# Edits to a minibinder against the ribonuclease VapC

The target was VapC from Actinomycetes, a ribonuclease of a family known from bacterial toxin-antitoxin systems. The site was largely helical and combined exposed aromatic and aliphatic side chains with several arginines and acidic residues. All structures and outcomes described here were computed, and none was measured in the laboratory.

Target sequence: MSRWYLDTSAALKLLVEEAESTALAQAIDDESPRLAASWLLETELRRASNRDPELTQHKVSEFLDGISLYEVPASLFREAGLLPGPNLRSLDALHLATAVRLGVDALVAYDLRLQSAARAVGVHVIAPA

Starting binder, 90 residues: GITTEEFAYIQFQIEDAEEFKKYTKEQQEFILKLAERMLNDIDYDVDYALGKITEEEDDEYYAETEEETQRLIKEFGEKGEKMKEEVKNQ

In silico complex, binder last:
């Protein structure tokens, strides 16, 4: 069974209607992957809930029940600092470092800078649209 | 930025891990400083993910804020190699 890592933008497309939401949901239905993310995702989504009235804390909790969340240990910060690529935001570096550590079959990412960094380290990127 | 309560939650996860307990106090303090610095971008990351940040705004934010963060990340990478050598020699 494939393991797909979700960055924050991908998770939000599953929680809030956006242009790519239907395609992403369909890809997940078709492949039935195990969905993985970092514990950082929970913090990010709950902050997003405070900013978007369509995104309730209840929806976030139900979504996270279906996601395998992985710890953010001290060594992850070092690995994030060793990732190649200028312009990679610090939190995206942590997400990518987690995906690398997990050996995921794909990273679901829509940000071009994150996509480029992921490809540079050999992580397969998908962005259903 | 990240609130004290939110960072305390992440800090707990960092400190509870066996690998963290093996670092010296100086190394532990450095790791937590770096983590807090990187996590201070959390509100920005959320706004970006919600589509509230243009590419031009993102370029400006990165240019203004990332230099210090990248310096600390590189410094930790170098200290991380020393930490691995110290553990290996114990």
């Amino acid at each position: 069974m494939s393991r797909w890592y979700l960055d924050t933008s991908a998770a939000l497309k599953l929680l809030v209607e956006e242009a790519e939401s239907t395609a992403l949901a369909q890809a997940i239905d078709d492949e039935s992957p195990r969905l993985a993310a970092s514990w950082l995702l929970e913090t990010e989504l709950r902050r997003a809930s405070n900013r978007d009235p369509e995104l309730t804390q209840h929806k976030v909790s139900e979504f996270l029940d279906g996601i395998s969340l992985y710890e953010v240990p001290a060594s992850l910060f070092r690995e994030a600092g060793l990732l190649p690529g200028p312009n990679l935001r610090s939190l995206d570096a942590l997400h990518l470092a987690t995906a690398v550590r997990l050996g995921v079959d794909a990273l679901v990412a829509y940000d071009l800078r994150l996509q480029s960094a992921a490809r540079a380290v050999g992580v397969h990127v998908i962005a259903p649209a | 930025g990240i609130t004290t309560e939110e960072f305390a939650y992440i800090q707990f996860q960092i400190e509870d891990a066996e690998e963290f307990k093996k670092y010296t106090k100086e190394q532990q303090e450095f790791i937590l400083k770096l983590a807090e610095r990187m996590l201070n971008d959390i509100d920005y990351d959320v706004d970006y993910a919600l589509g509230k940040i243009t590419e031009e705004e993102d370029d400006e934010y990165y240019a203004e804020t990332e230099e210090e963060t990248q310096r600390l990340i590189k410094e930790f990478g170098e200290k991380g190699e020393k930490m691995k050598e110290e553990v290996k020699n114990q």

Initially, binder helix 3 laid Met38, Leu39, Ile42 and Val46 across a target surface that included Phe77, Leu40, Thr43 and Ala48. Acidic binder residues formed salt bridges with target Arg47, Arg51, Arg89 and Arg113. Each mutant was made from the best design so far, the incumbent, and compared with it.

## The flanks of the interface

The first mutant combined Ile14 to Val, Phe76 to Ser and Glu81 to Asp. Ile14, in a binder loop, had rested on target Ala74 and Phe77. In binder helix 4, Phe76 had lain against target Arg78, which Glu81 only grazed. The mutant ranked worse. It could not be placed reliably on the target, so its contacts were unknown. Lost hydrophobic bulk was a possible cause, but no single edit could be blamed.

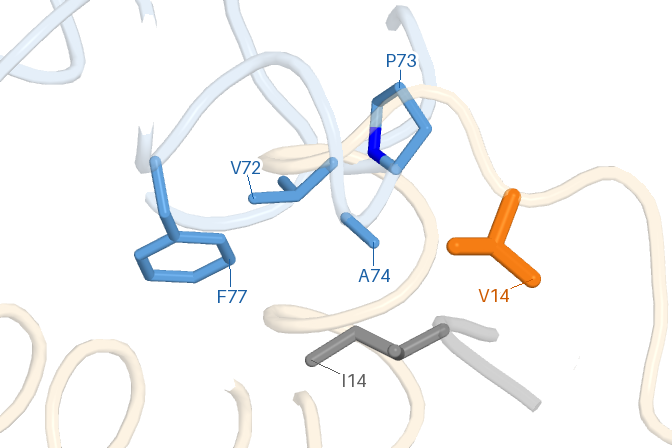
Ile14 to Val, superimposed on the earlier pose, with the old side chain gray, the new one orange and target Val72, Pro73, Ala74 and Phe77 blue. These views use one predicted model apiece and draw its polar contacts as dashes; the discussion ignores those that don't recur across predictions.

Asp58 to His, in helix 4, replaced a residue that formed salt bridges with target Arg89 and Arg113. The ranking hardly moved, and the edit was not kept. His58 leaned on Arg89 without either bridge, a loss perhaps cushioned by binder Asp59, which also paired with target Arg113.

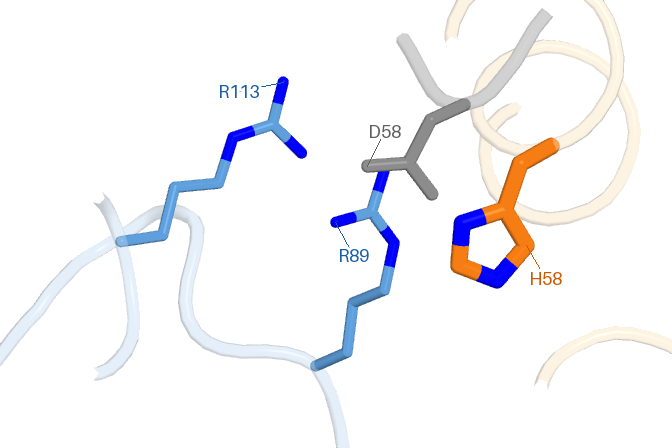
Asp58 to His beside target Arg89 and Arg113.

Glu6 to Phe, Asp41 to Tyr and Tyr62 to Met came together, in helices 1, 3 and 4. Glu6 had paired with target Arg47, Asp41 had brushed Ser90 and Leu91, and Tyr62 had contacted Leu88 and hydrogen-bonded to the Asn87 backbone. Predicted affinity decreased. In a shifted pose, Phe6 met target Glu42 and Thr43, Tyr41 bonded to the Ser90 backbone, and Met62 met Arg89. Binder Gln13 and Ile14 lost their packing. The losses apparently outweighed the gains, though the edits could not be separated.

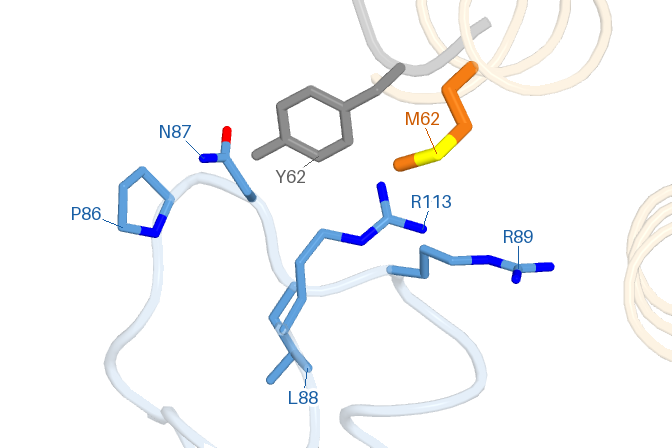
Tyr62 to Met with target Pro86, Asn87, Leu88, Arg89 and Arg113.

## Around target Phe77 and the binder's N terminus

Leu34 to Phe enlarged a helix 3 residue that scarcely reached target Phe77. The modelled interface was about as good as before, and Leu34 stayed. The new ring did settle against Phe77, but this aromatic contact brought no evident benefit.

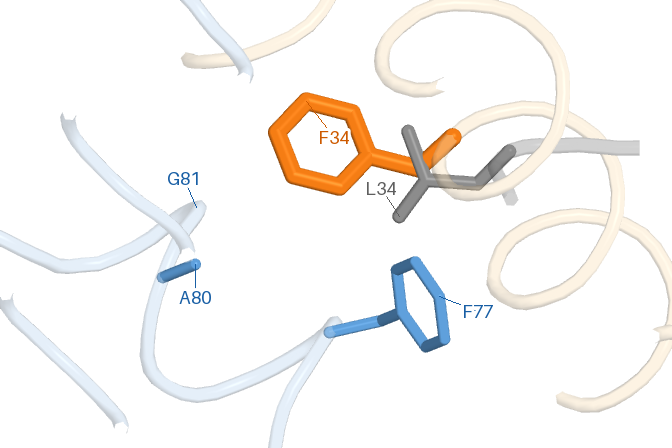
Leu34 to Phe near target Phe77, Ala80 and Gly81.

One helical turn along, Met38 to Tyr altered a side chain nestled against target Phe77, Ser90 and Leu94. This mutant ranked about level with the incumbent and was set aside. Tyr38 retained those partners, reached target Ala80 and hydrogen-bonded to the Gly81 backbone. Losses elsewhere, including binder Gln13 against target Trp39, may have offset these additions.

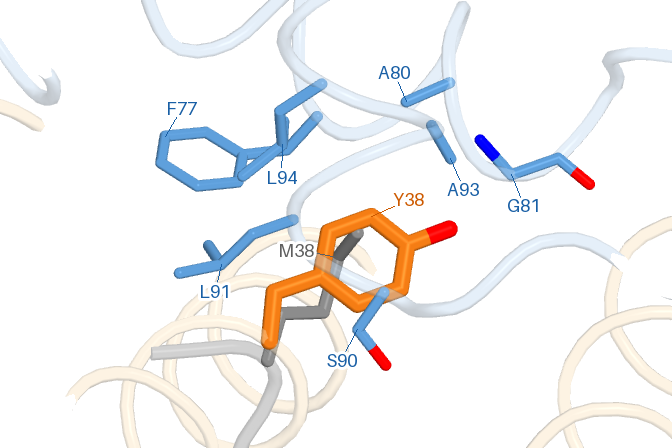
Met38 to Tyr among target Phe77, Ala80, Gly81, Ser90 and Leu94.

Phe76 to Met exchanged the helix 4 ring lying on target Arg78 for a flexible chain. Predicted affinity was essentially unchanged, and the incumbent stood. Met76 contacted the same arginine, suggesting that either large nonpolar side chain could serve here.

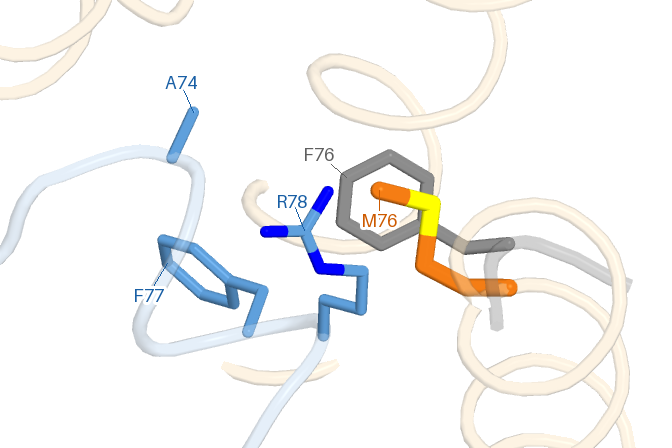
Phe76 to Met with target Ala74, Phe77 and Arg78.

Ile2 to Asp put a negative charge in the N-terminal loop, where isoleucine had only skimmed target Arg47. It made no appreciable difference to the ranking and was not retained. Asp2 remained just as peripheral and formed no salt bridge, despite the opposite charge nearby.

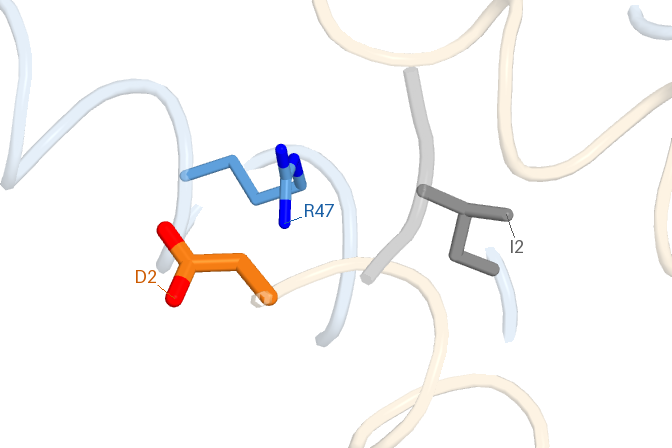
Ile2 to Asp near target Arg47, with the old binder superimposed on the new pose.

Ile73 to Met changed a helix 4 residue that sat against target Gly81. The modelled interface improved greatly, and this mutant became the incumbent. Met73 reached target Ala80 and Ser90 as well as Gly81, probably because a longer, unbranched chain could extend across these small residues. Elsewhere, binder Gln13 gained contact with target Glu71 and a hydrogen bond to the Val72 backbone, which may also have contributed.

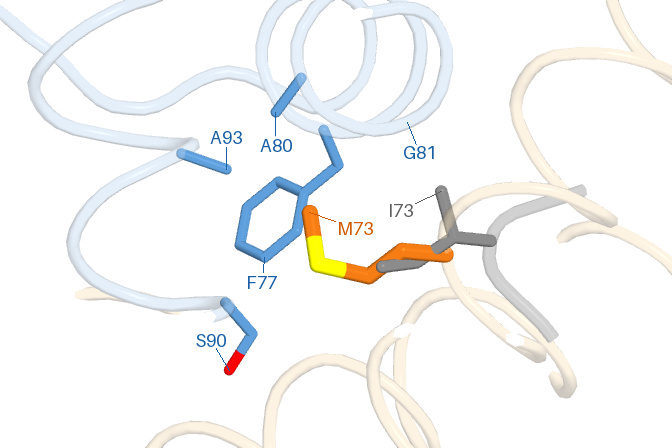
Ile73 to Met among target Phe77, Ala80, Gly81, Ser90 and Ala93.

## The end of binder helix 3

On the Met73 background, Tyr48 to Ser removed a ring that lay against target Arg89 and Asp111 and hydrogen-bonded to the latter. The mutant ranked worse. Ser48 made a hydrogen bond to Arg89, but this presumably did not repay the loss of the ring's packing and its reach to Asp111.

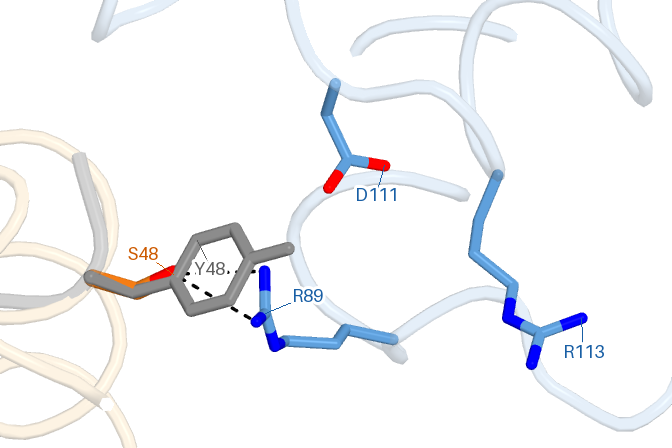
Tyr48 to Ser with target Arg89, Asp111 and Arg113.

Ala49 to Leu added bulk where the binder's methyl group met target Thr8 and Ser9. The modelled interface deteriorated. Leu49 found no additional partner, and binder Glu6, Phe20 and Ile31 lost contacts elsewhere. In this pose, fitting the larger side chain may have disturbed the rest of the interface.

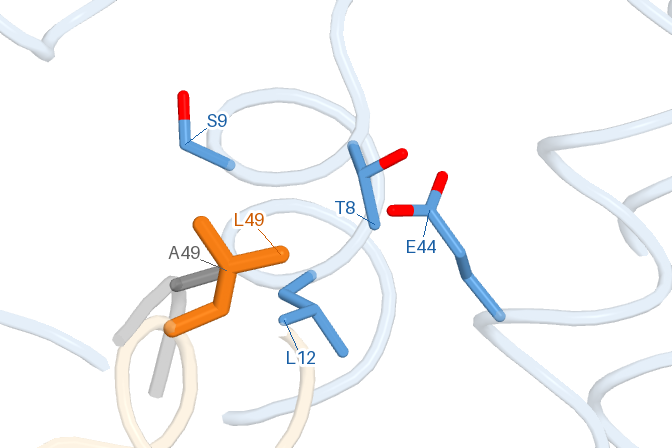
Ala49 to Leu near target Thr8, Ser9, Leu12 and Glu44.

## Binder loops and the margins of the site

Gln13 to Ile replaced a loop residue that contacted target Trp39 and Glu71 and hydrogen-bonded to the Val72 backbone. Predicted affinity decreased sharply. Ile13 had no consistent partner, the pose shifted, and binder Gly1 and Glu6 lost their polar links to target Arg47. The glutamine had probably anchored this edge, using an amide that isoleucine lacks.

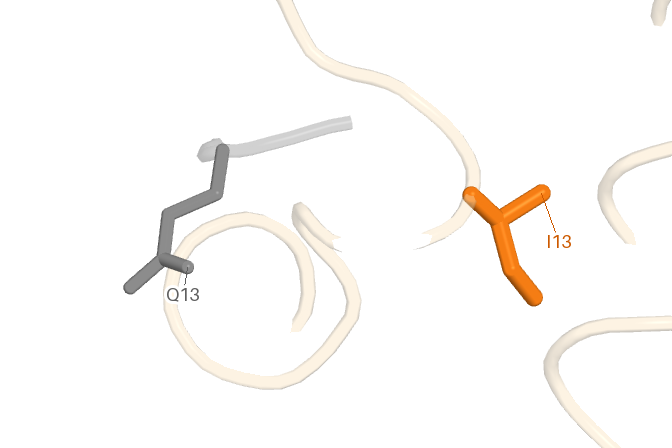
Gln13 to Ile, with the old binder superimposed on the new pose and no target residue near enough to draw.

Ile2 to Val trimmed a carbon from the loop residue at the fringe of target Arg47. The result ranked worse than the incumbent. Val2 was equally marginal, while binder Ile31 and Tyr48 lost packing against target Phe77 and Asp111, respectively. The local contacts did not explain the decline.

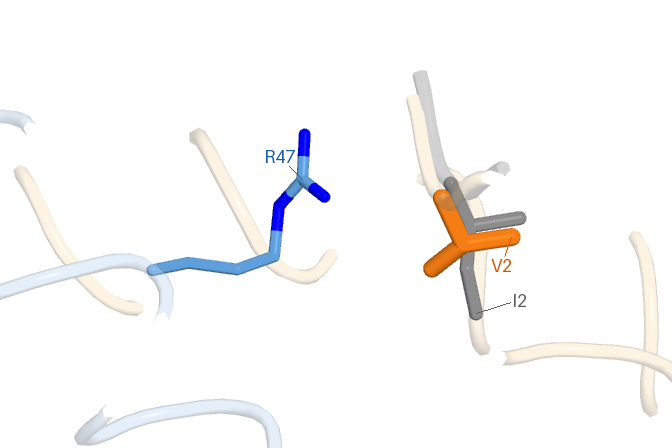
Ile2 to Val beside target Arg47.

Lys74 to Ser shortened a helix 4 side chain that made only glancing contact with target Gly81. A decrease in predicted affinity followed. Ser74 touched Gly81 just as lightly, and binder Phe20 and Ile31 lost contact with target Ala74 and Phe77. Any effect was probably indirect.

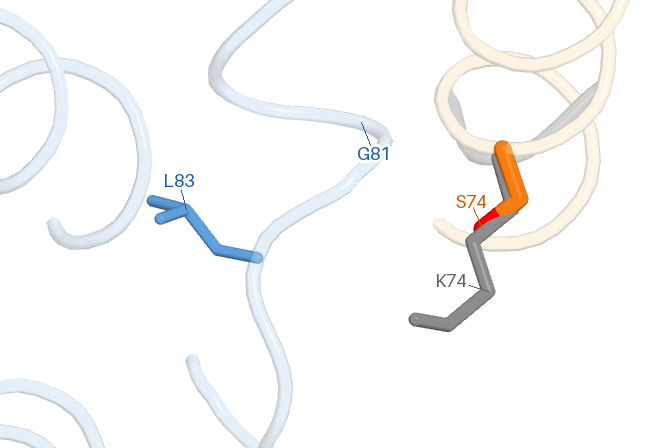
Lys74 to Ser near target Gly81 and Leu83.

Ile10 to Glu introduced a charge into helix 1, at a position that had scarcely met target Val72. This mutant ranked far better and became the incumbent, carrying Glu10 with Met73. Glu10 itself had no stable target contact, but the binder settled into a different pose. Its Phe7 now rested on target Leu40 and Thr43, and the Ile2 backbone bonded to target Arg47, which Gly1 and Glu6 had released. The gain probably came from this repositioning, although the contacts did not reveal why glutamate favored it.

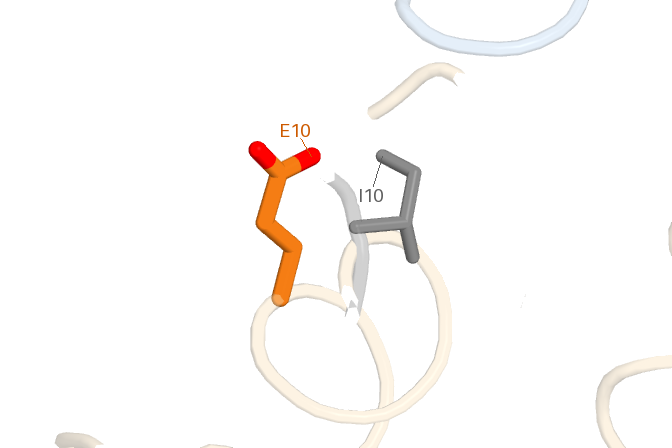
Ile10 to Glu, with the old binder overlaid on the new pose and no target residue within drawing distance.

## The contact faces of binder helices 3 and 4

Asp41 to Asn, Ala49 to Leu and Met73 to Tyr were made together. In the new pose, Asp41 had contacted target Leu91, Ala49 had grazed Leu12 and Glu18, and Met73 had lain against Phe77, Ser90 and Leu94. Predicted affinity increased, and all three edits were carried forward. Asn41 eased away from target Leu91, Leu49 engaged Thr8, Ser9 and Leu12, and Tyr73 kept the methionine's partners. Leu49 had been unfavorable alone in the earlier pose, so the shift may have made room for it, but no edit could be credited individually.

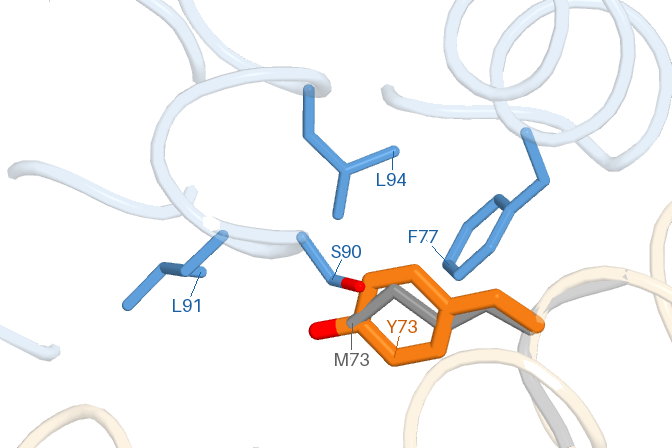
Met73 to Tyr among target Phe77, Ser90, Leu91 and Leu94.

Another mutant combined Leu39 to Tyr, Tyr62 to Glu and Tyr73 to Leu. Leu39 had touched target Arg47, Tyr62 had touched Arg89, and Tyr73 had covered Phe77, Ser90 and Leu94. The modelled interface deteriorated severely, and the incumbent was retained. Tyr39 reached target Thr43 and hydrogen-bonded to Arg47, but that arginine lost its bond to the binder's Ile2 backbone and its packing with binder Asp43. Glu62 and Leu73 kept the old partners with smaller side chains. Disruption around Arg47 or the removal of two aromatic rings could have been responsible.

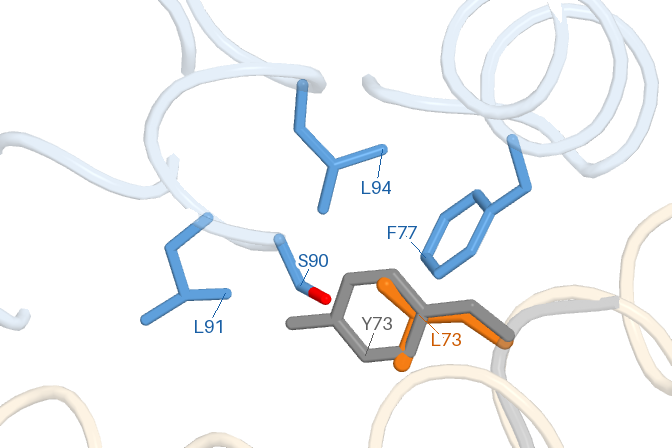
Tyr73 to Leu among target Phe77, Ser90, Leu91 and Leu94.

## The interface as a whole

The best design carried Ile10 to Glu, Asp41 to Asn, Ala49 to Leu and Ile73 to Tyr. It ranked far better than the starting binder, and its interface was predicted with confidence.

Final binder: GITTEEFAYEQFQIEDAEEFKKYTKEQQEFILKLAERMLNNIDYDVDYLLGKITEEEDDEYYAETEEETQRLYKEFGEKGEKMKEEVKNQ

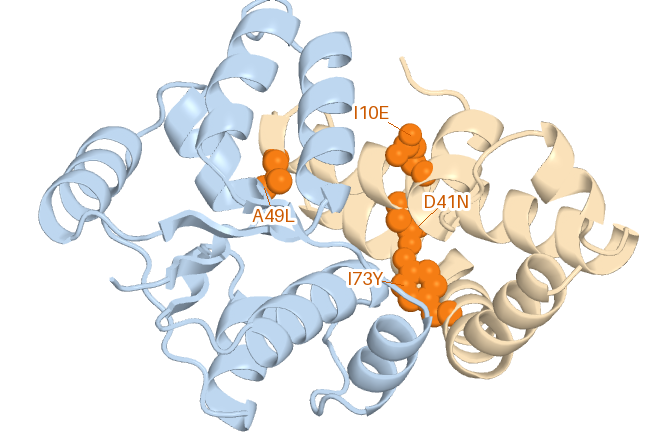
The final complex, with the target pale blue, the binder pale orange and side chains that differ from the start as orange spheres.

The predictions favored a binder with a nonpolar helix 3 face, formed by Met38, Leu39, Ile42, Val46, Leu49 and Leu50, and with acidic residues facing the target's arginines. Binder Asp43 paired with target Arg47 and Arg51, Asp47 with Arg51, Asp58 with Arg89, Asp59 with Arg89 and Arg113, and Glu81 with Arg78. Most of these positions were never edited alone, and the Asp58 bridges were dispensable in the starting pose.

Near target Phe77, the predictions favored a long or aromatic side chain, Met or Tyr, at binder position 73, beside a large nonpolar one at 76. Around target Trp39, the favored pose brought binder Phe7 and Gln11 into contact, joined in the final model by Glu10, while polar Gln13 hydrogen-bonded to target Glu71.

The edits to avoid, by these predictions, were isoleucine at binder position 13, valine at 2, serine at 48 or 74, and leucine at 49 in the earlier pose. Both combinations that replaced Tyr62 also ranked worse, a tentative reason to keep that ring. An added contact or hydrogen bond was often not enough, and the largest predicted gains came with changes in how other parts of the binder met the target.